# An antibody against the helix and strand of RaiA

A proline stands at the start of a helix in the ribosome-associated translation inhibitor RaiA from Nitrospirales. That helix, the loop leading into it and a neighbouring strand formed the site for an antibody Fv.

Target sequence: MDEQSLDVKIESRNVGMTPRWKAEIGRRTEALQTDTIRIIHARVTLTKNAHHKKGADNAEALVVVTLPRRRTVTARKESKTFEEAIRSAFQAIEHELEKIEEKRLARNAKAIAKKTEKAMLLTAV

Starting antibody: VH: EVQLVQSGAEVKKPGASVKVSCKASGYTSSSDLVYWVRQAPGQGLEWIGEIFTYNGKTNFNEKFKSRATLTVDTSTSTAYLELSSLRSEDTAVYYCARYSDEIYWGQGTLVTVSS VL: DIQMTQSPSSLSASVGDRVTITCKASQNIDSNLAWFQQKPGKAPKGLIYSASKLYSGVPSRFSGSGSGTDFTLTISSLQPEDFATYYCQQELTDPYTFGQGTKVEIK

In silico complex, binder last:
Amino acid sequence: MDEQSLDVKIESRNVGMTPRWKAEIGRRTEALQTDTIRIIHARVTLTKNAHHKKGADNAEALVVVTLPRRRTVTARKESKTFEEAIRSAFQAIEHELEKIEEKRLARNAKAIAKKTEKAMLLTAV
Amino acid sequence: EVQLVQSGAEVKKPGASVKVSCKASGYTSSSDLVYWVRQAPGQGLEWIGEIFTYNGKTNFNEKFKSRATLTVDTSTSTAYLELSSLRSEDTAVYYCARYSDEIYWGQGTLVTVSS
Amino acid sequence: DIQMTQSPSSLSASVGDRVTITCKASQNIDSNLAWFQQKPGKAPKGLIYSASKLYSGVPSRFSGSGSGTDFTLTISSLQPEDFATYYCQQELTDPYTFGQGTKVEIK
Repeated sequence: MDEQSLDVKIESRNVGMTPRWKAEIGRRTEALQTDTIRIIHARVTLTKNAHHKKGADNAEALVVVTLPRRRTVTARKESKTFEEAIRSAFQAIEHELEKIEEKRLARNAKAIAKKTEKAMLLTAV
Repeated sequence: EVQLVQSGAEVKKPGASVKVSCKASGYTSSSDLVYWVRQAPGQGLEWIGEIFTYNGKTNFNEKFKSRATLTVDTSTSTAYLELSSLRSEDTAVYYCARYSDEIYWGQGTLVTVSS
Repeated sequence: DIQMTQSPSSLSASVGDRVTITCKASQNIDSNLAWFQQKPGKAPKGLIYSASKLYSGVPSRFSGSGSGTDFTLTISSLQPEDFATYYCQQELTDPYTFGQGTKVEIK
């Protein structure tokens, strides 16, 4: 299942790309995968927004995660530092993936309950 | 704990190639970023390039781009630097460094290029 | 390429001294600076990243400061094990260049 590398594209705009950011992005991207959520592709873009006023949050991290059947989950965060922006963006992605998993589990519970009800009706005779 | 163990010292003639290995043991993330750095005798440190272990993407110092190849074998947790068309000025200790939650360094590999 | 210039190239100091090493970048690197310690015959060891943050296990006598182009590594009370060469490295953009090093020797 993990024999194939997760496809991650990391890019930057108006800012360099430090080894620490690359390593953190890689770790956080891999940690998004679970037994029930498969990540097809991840794109992380770091942007320094040049037009913000001094003291404003001008470090942007955009994380776009592609799931099966062309579904995407996106988070964009701005902070005073890229470290904080990256952390916040991935936390938002994790939260959205948890919601997707919760909805899947709820649908499975309904399907199981429906099958059980049907089976009980068939054996009531 | 993470440990990086590099291959042994090598002596090469000008024009030859060398391949240095860097094997990680202990905790390793599939998302590590591996740097290669060299240090000529009595000199400072020079960044050669990097490889992102989980997808194999590389970036190089332009000085080395035409002669350097970085690869990773994830099944053995080993990174490789191959440097071709060696010259005497390539004589140096070659280090790997692995970024994860910390930074870990290999012990270094001396490559001597002499006629 | 971003050039990194360290001062001094070498210094002699006694145990207990406060040691200050500077590093200047040829252009603004914000806080994307690391400091490394290297003892003779050994690999470099990470001390500081992001200009002022200590790697795990690094003694608190080491501190870093600065942003933009001017950075400082300080050893508040030099210990016998601190005799080494110290390097800064900019981590903003490739090639991730190093300073030329500062050798700290016992007086």

All structures and effects on binding described here came from computation, not experiment. Heavy- and light-chain residues carry the prefixes H: and L:, target residues carry none, and numbering is sequential along each chain. Each mutant was made from, and compared with, the best design so far, called the incumbent.

## The rings and charges around Pro19

H:Tyr35Arg was predicted to impair binding. The tyrosine had rested against Pro19, whereas the mutant could not be placed reliably on the target. A proline ring offers a nonpolar surface and no countercharge, so it probably suited an aromatic partner better.

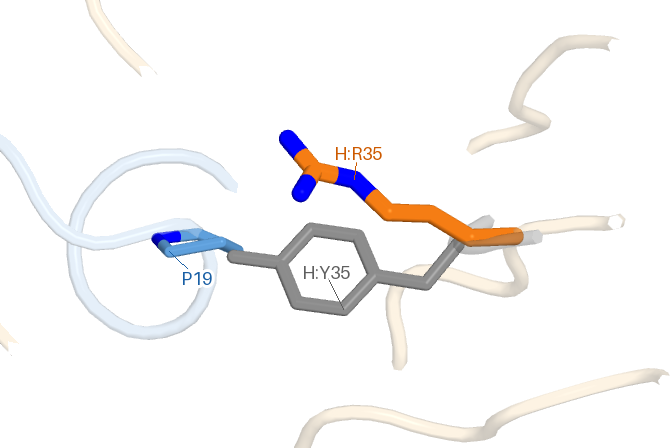
H:Tyr35Arg beside Pro19, with the old side chain in gray, the new one in orange and target residues in blue. Only one of the repeated predictions is pictured each time, with dashes for its possible hydrogen bonds; a bond that most other predictions lack is treated as absent in the text.

For L:Asp30Tyr, the predicted effect was negative. The aspartate had formed a salt bridge with Lys48, which a neutral tyrosine cannot reproduce. No dependable complex emerged, so the lost charge was only a likely cause.

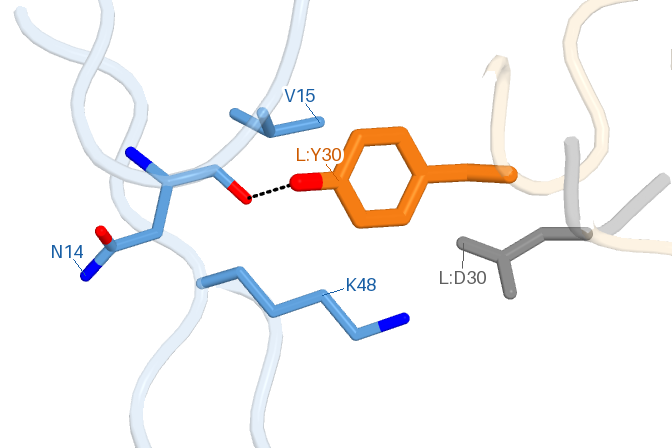
L:Asp30Tyr with Asn14, Val15 and Lys48.

H:Phe52Trp was also predicted to impair binding. Phenylalanine had packed against Ile10 and Lys22, between strand and helix. With tryptophan the binding mode became uncertain, perhaps because the larger ring did not fit that space.

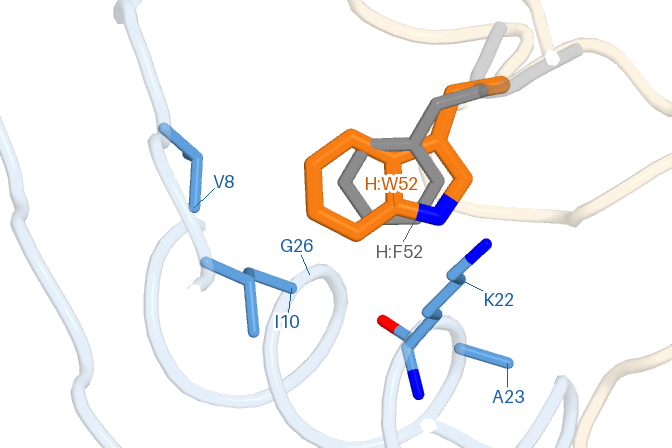
H:Phe52Trp with Val8, Ile10, Lys22, Ala23 and Gly26.

H:Tyr99Leu had a positive predicted effect and became the incumbent. Leucine touched Pro19 and Arg20 just as tyrosine had, while H:Glu50 stopped packing against Lys22. An aliphatic side chain could evidently cover this patch, but the contacts did not explain the gain.

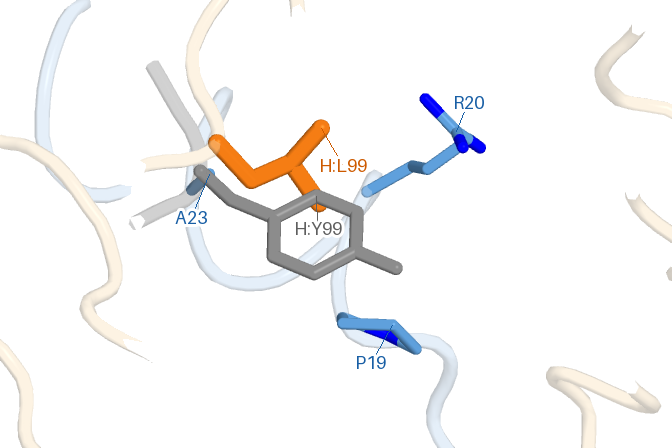
H:Tyr99Leu with Pro19, Arg20 and Ala23.

## Along the helix and the adjoining strand

H:Ser29Arg/H:Ser31Leu/H:Tyr54Asn left predicted binding about the same and was not kept. H:Arg29 reached Arg27 and formed a salt bridge with Glu30, where serine had made no steady contact. H:Leu31 packed on Val8 and Gly26, giving up the serine's contact with Arg27 and hydrogen bond to Glu30. H:Asn54 exchanged the tyrosine's packing on Val8 and Gly26 for hydrogen bonds to Ser5 and the Leu6 backbone. Elsewhere, a backbone hydrogen bond from H:Ser30 to Glu30 appeared and one from H:Ser100 to Arg27 vanished. Gains and losses may have cancelled.

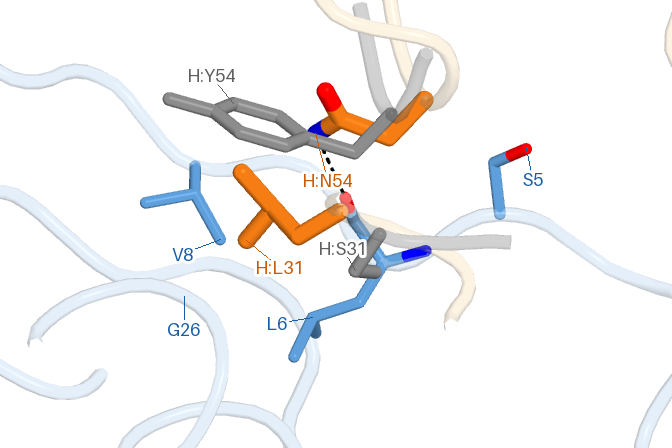
H:Tyr54Asn and H:Ser31Leu with Ser5, Leu6, Val8 and Gly26, the old binder laid onto the new pose.

The predicted effect of H:Leu33Phe was strongly negative. Leucine had lain against Pro19 in the incumbent, and the mutant had no trustworthy placement. The bulkier ring may have been hard to accommodate among these particular neighbours.

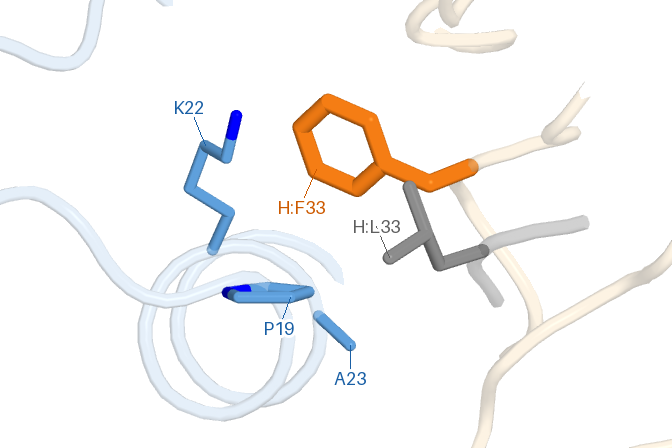
H:Leu33Phe with Pro19, Lys22 and Ala23.

H:Ser100Pro/L:Asp30Leu/L:Tyr49Ile was predicted to impair binding. The original residues had supplied, respectively, a backbone hydrogen bond to Arg27, the salt bridge to Lys48 and packing on Arg20. Proline restricts the backbone and lacks an amide hydrogen, leucine has no charge, and isoleucine has no flat ring. The complex was too uncertain to apportion blame.

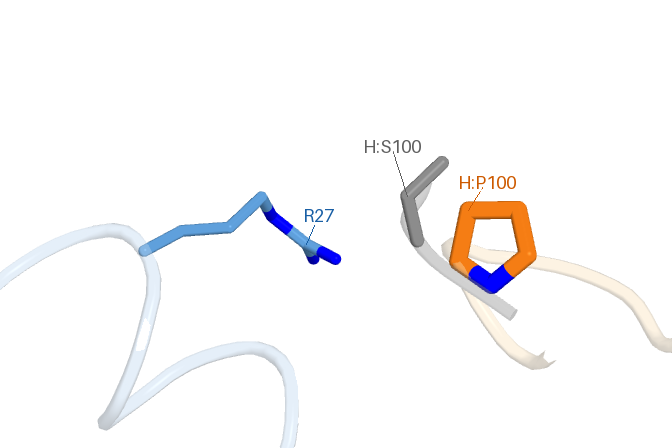
H:Ser100Pro beside Arg27.

H:Leu33Phe/H:Leu99Tyr/L:Asn32Tyr was predicted to improve binding, and all three changes passed into the new incumbent. H:Phe33 packed on Ile10 and Lys22 instead of the leucine's Pro19. The restored H:Tyr99 touched Pro19, though without the leucine's contact to Arg20. L:Tyr32 kept the asparagine's contact with Thr18 and extended to Trp21. H:Ser29 also gained a hydrogen bond to Glu30 and H:Phe52 reached Val8, while H:Ser100 lost its bond to Arg27.

Phenylalanine at H:33 had fared badly alone, so its effect appeared to depend on one or both tyrosines. The three rings may have fitted the start of the helix as a set, and none could be credited separately.

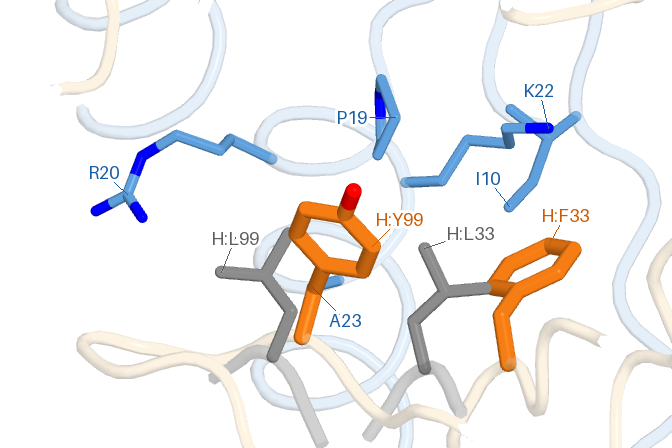
H:Leu99Tyr and H:Leu33Phe with Ile10, Pro19, Arg20, Lys22 and Ala23.

H:Tyr99Val was predicted to impair binding severely. Tyrosine had covered Pro19, and no convincing complex was found with valine. Since leucine had served well in an earlier background, aromaticity was not a general requirement. Valine may have been too short, or H:Phe33 may have needed the tyrosine nearby.

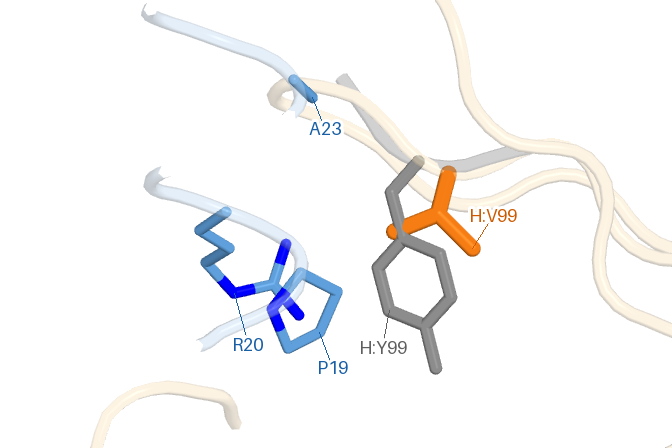
H:Tyr99Val with Pro19, Arg20 and Ala23.

With H:Ser31Leu the predicted effect was positive, and this mutant took over as incumbent. Serine had touched only Glu30, whereas leucine packed on Val8, Gly26, Thr29 and Glu30, although H:Asn55 lost a hydrogen bond to the Val8 backbone. Glycine leaves room on a helix surface, and leucine plausibly filled it while reaching across to the strand. Made alone and in this background, the change showed a benefit that the earlier combination had not revealed.

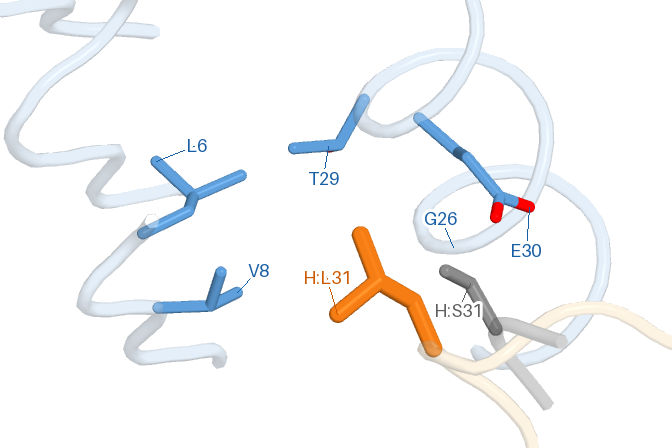
H:Ser31Leu with Leu6, Val8, Gly26, Thr29 and Glu30.

## The light chain, from Met17 to Lys22

L:Glu91Met had a large negative predicted effect. Glutamate had only grazed the stretch from Met17 to Arg20, and methionine packed on Pro19. The heavy chain's contacts shifted as well: H:Leu31 left Val8 and Thr29, and H:Ser29 lost its bond to Glu30. New contacts from H:Phe33 to Ala23, H:Tyr54 to Glu30 and H:Asn55 to the Val8 backbone apparently did not compensate. The glutamate had paired with Arg20 in the starting design, so its charge may have mattered even without close contact.

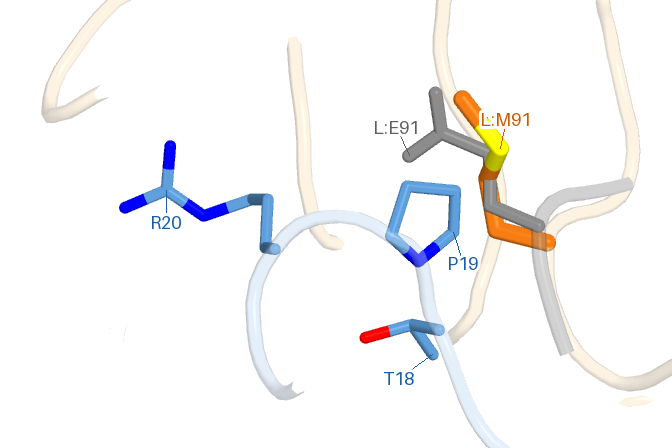
L:Glu91Met with Thr18, Pro19 and Arg20.

L:Tyr96Arg was predicted to impair binding greatly. The tyrosine had packed on Pro19 and hydrogen-bonded to both the Met17 backbone and Lys22. The mutant's arrangement was unresolved, but arginine would remove the ring and bring a positive charge near the lysine.

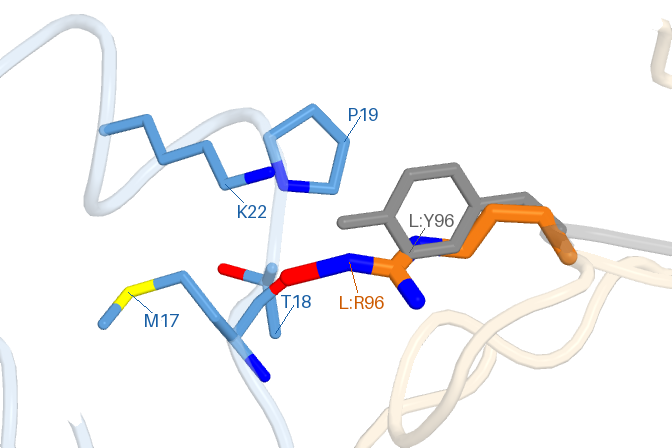
L:Tyr96Arg with Met17, Thr18, Pro19 and Lys22.

L:Tyr55Gln made no clear difference to predicted binding, and the incumbent stayed. Both side chains merely brushed Arg20. L:Glu91 gained a salt bridge to that arginine while H:Ser30 lost a hydrogen bond to Glu30. The position seemed peripheral enough to accept either residue.

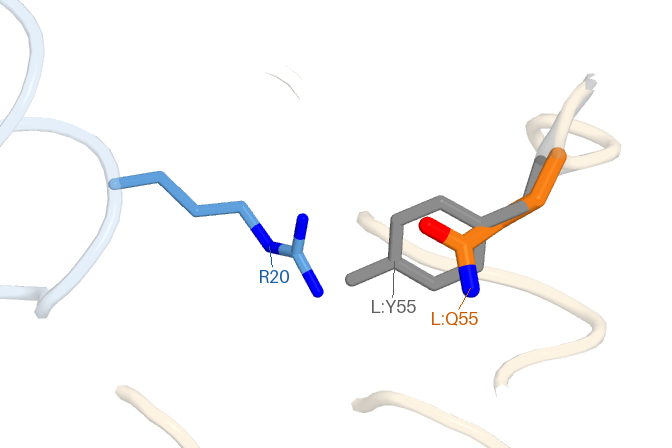
L:Tyr55Gln beside Arg20.

## The aromatic contacts from strand to helix

For H:Phe33Thr, the predicted effect was strongly negative. Phenylalanine had packed against Lys22, and the mutant yielded no reliable complex. A small polar side chain probably could not cover the lysine's hydrocarbon stem, which both leucine and phenylalanine had reached in earlier designs.

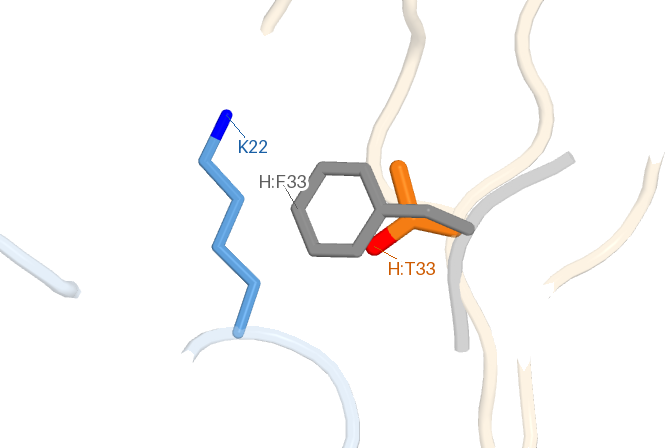
H:Phe33Thr beside Lys22.

H:Tyr27Lys/H:Phe33Gln/H:Tyr35Asp was predicted to impair binding substantially. The three aromatic residues had, in order, hydrogen-bonded to Glu30, packed on Lys22 and packed on Pro19. With polar or charged replacements, the antibody's position was undetermined. Loss of nonpolar surface was a plausible cause, though no single change was isolated.

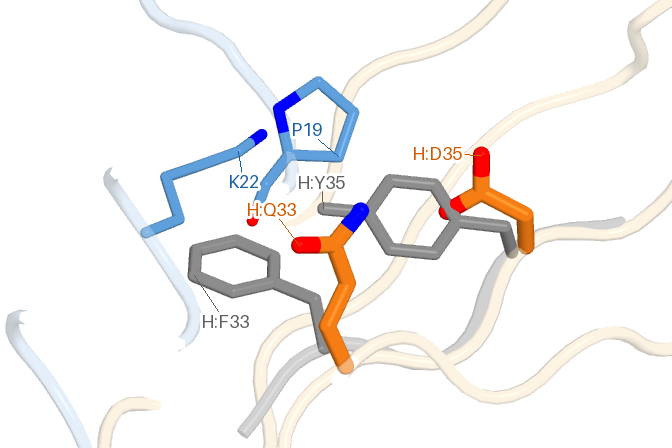
H:Phe33Gln and H:Tyr35Asp with Pro19 and Lys22, the mutant laid onto the earlier design's pose.

A large negative effect was likewise predicted for H:Tyr54Leu/L:Tyr49Asp/L:Tyr96Leu. H:Tyr54 had lain along Gln4, Leu6, Asp7 and Val8, hydrogen-bonding to the backbone of Leu6 and Asp7. L:Tyr49 had packed on Arg20, and L:Tyr96 had linked Met17, Pro19 and Lys22. Leucine side chains cannot form hydrogen bonds, and aspartate offers little packing surface. Without a credible model of the complex, these costs could not be separated.

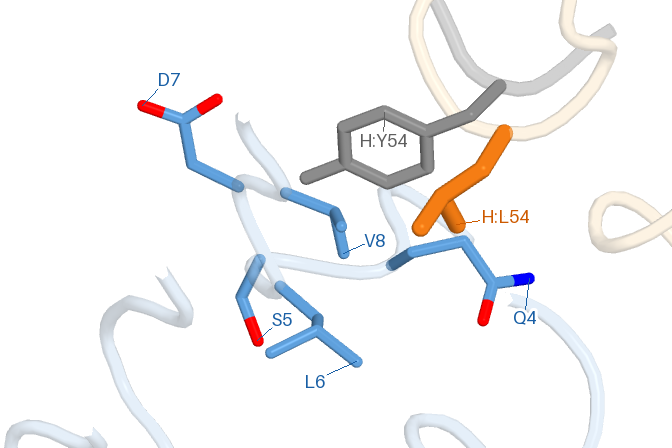
H:Tyr54Leu with Gln4, Ser5, Leu6, Asp7 and Val8.

H:Tyr35Trp/L:Thr93Ser/L:Tyr96Pro was predicted to impair binding sharply. Both tyrosines had packed on Pro19, whereas L:Thr93 had scarcely touched Gly16. No well-defined complex resulted. Tryptophan may have crowded Pro19, and proline could not supply the hydrogen bonds of L:Tyr96, making these likelier causes than the conservative serine.

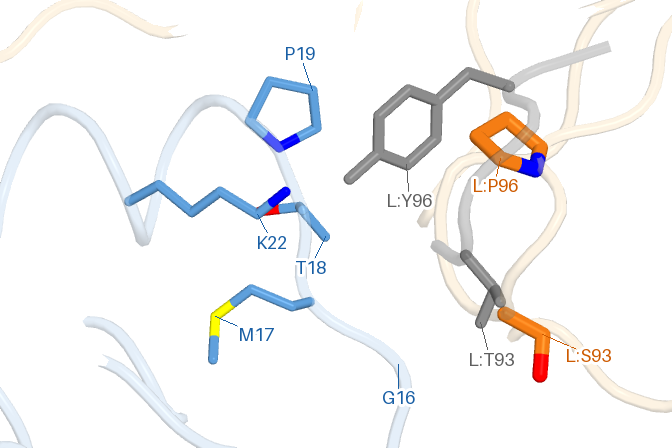
L:Tyr96Pro and L:Thr93Ser with Gly16, Met17, Thr18, Pro19 and Lys22.

## The resulting interface

The best design differed from the start by H:Ser31Leu/H:Leu33Phe/L:Asn32Tyr, with H:99 back at its original tyrosine. It was predicted to bind far better than the starting antibody, and its interface was modelled with confidence.

Final antibody: VH: EVQLVQSGAEVKKPGASVKVSCKASGYTSSLDFVYWVRQAPGQGLEWIGEIFTYNGKTNFNEKFKSRATLTVDTSTSTAYLELSSLRSEDTAVYYCARYSDEIYWGQGTLVTVSS VL: DIQMTQSPSSLSASVGDRVTITCKASQNIDSYLAWFQQKPGKAPKGLIYSASKLYSGVPSRFSGSGSGTDFTLTISSLQPEDFATYYCQQELTDPYTFGQGTKVEIK

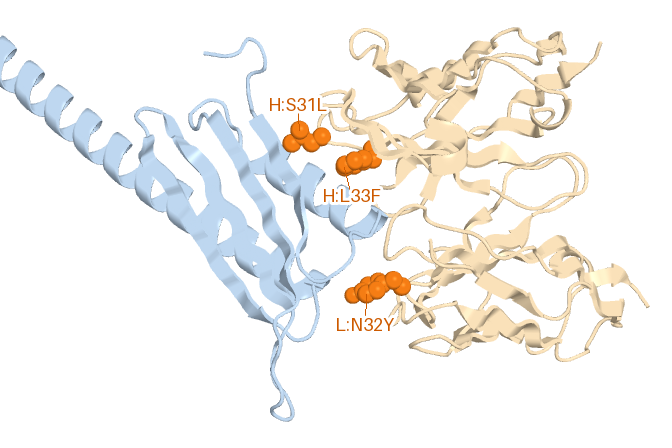
The final complex, with the target in pale blue, the binder in pale orange and side chains that differ from the start as orange spheres.

The predictions favored enclosing Pro19 with tyrosines at H:35, H:99 and L:96, the last also hydrogen-bonding to the Met17 backbone and Lys22. They favored leucine at H:31 over Gly26 and Val8, and phenylalanine at H:52 against the strand. Phenylalanine at H:33, on Lys22, was favored only alongside H:Tyr99 and L:Tyr32, which reached Trp21.

Around this core, the preferred model kept H:Glu50 paired with Lys22, L:Asp30 paired with Lys48 and L:Glu91 near Arg20. H:Tyr27, H:Ser29 and H:Ser30 offered hydrogen bonds to Glu30, and H:Tyr54 lay along the strand, although these were not tested singly.

The predictions disfavored arginine at H:35 or L:96, short side chains at H:33 or H:99, tryptophan at H:52, and loss of the acid at L:30 or L:91. Overall, they favored closely fitted rings and a well-placed leucine, with acidic partners for the target's basic residues.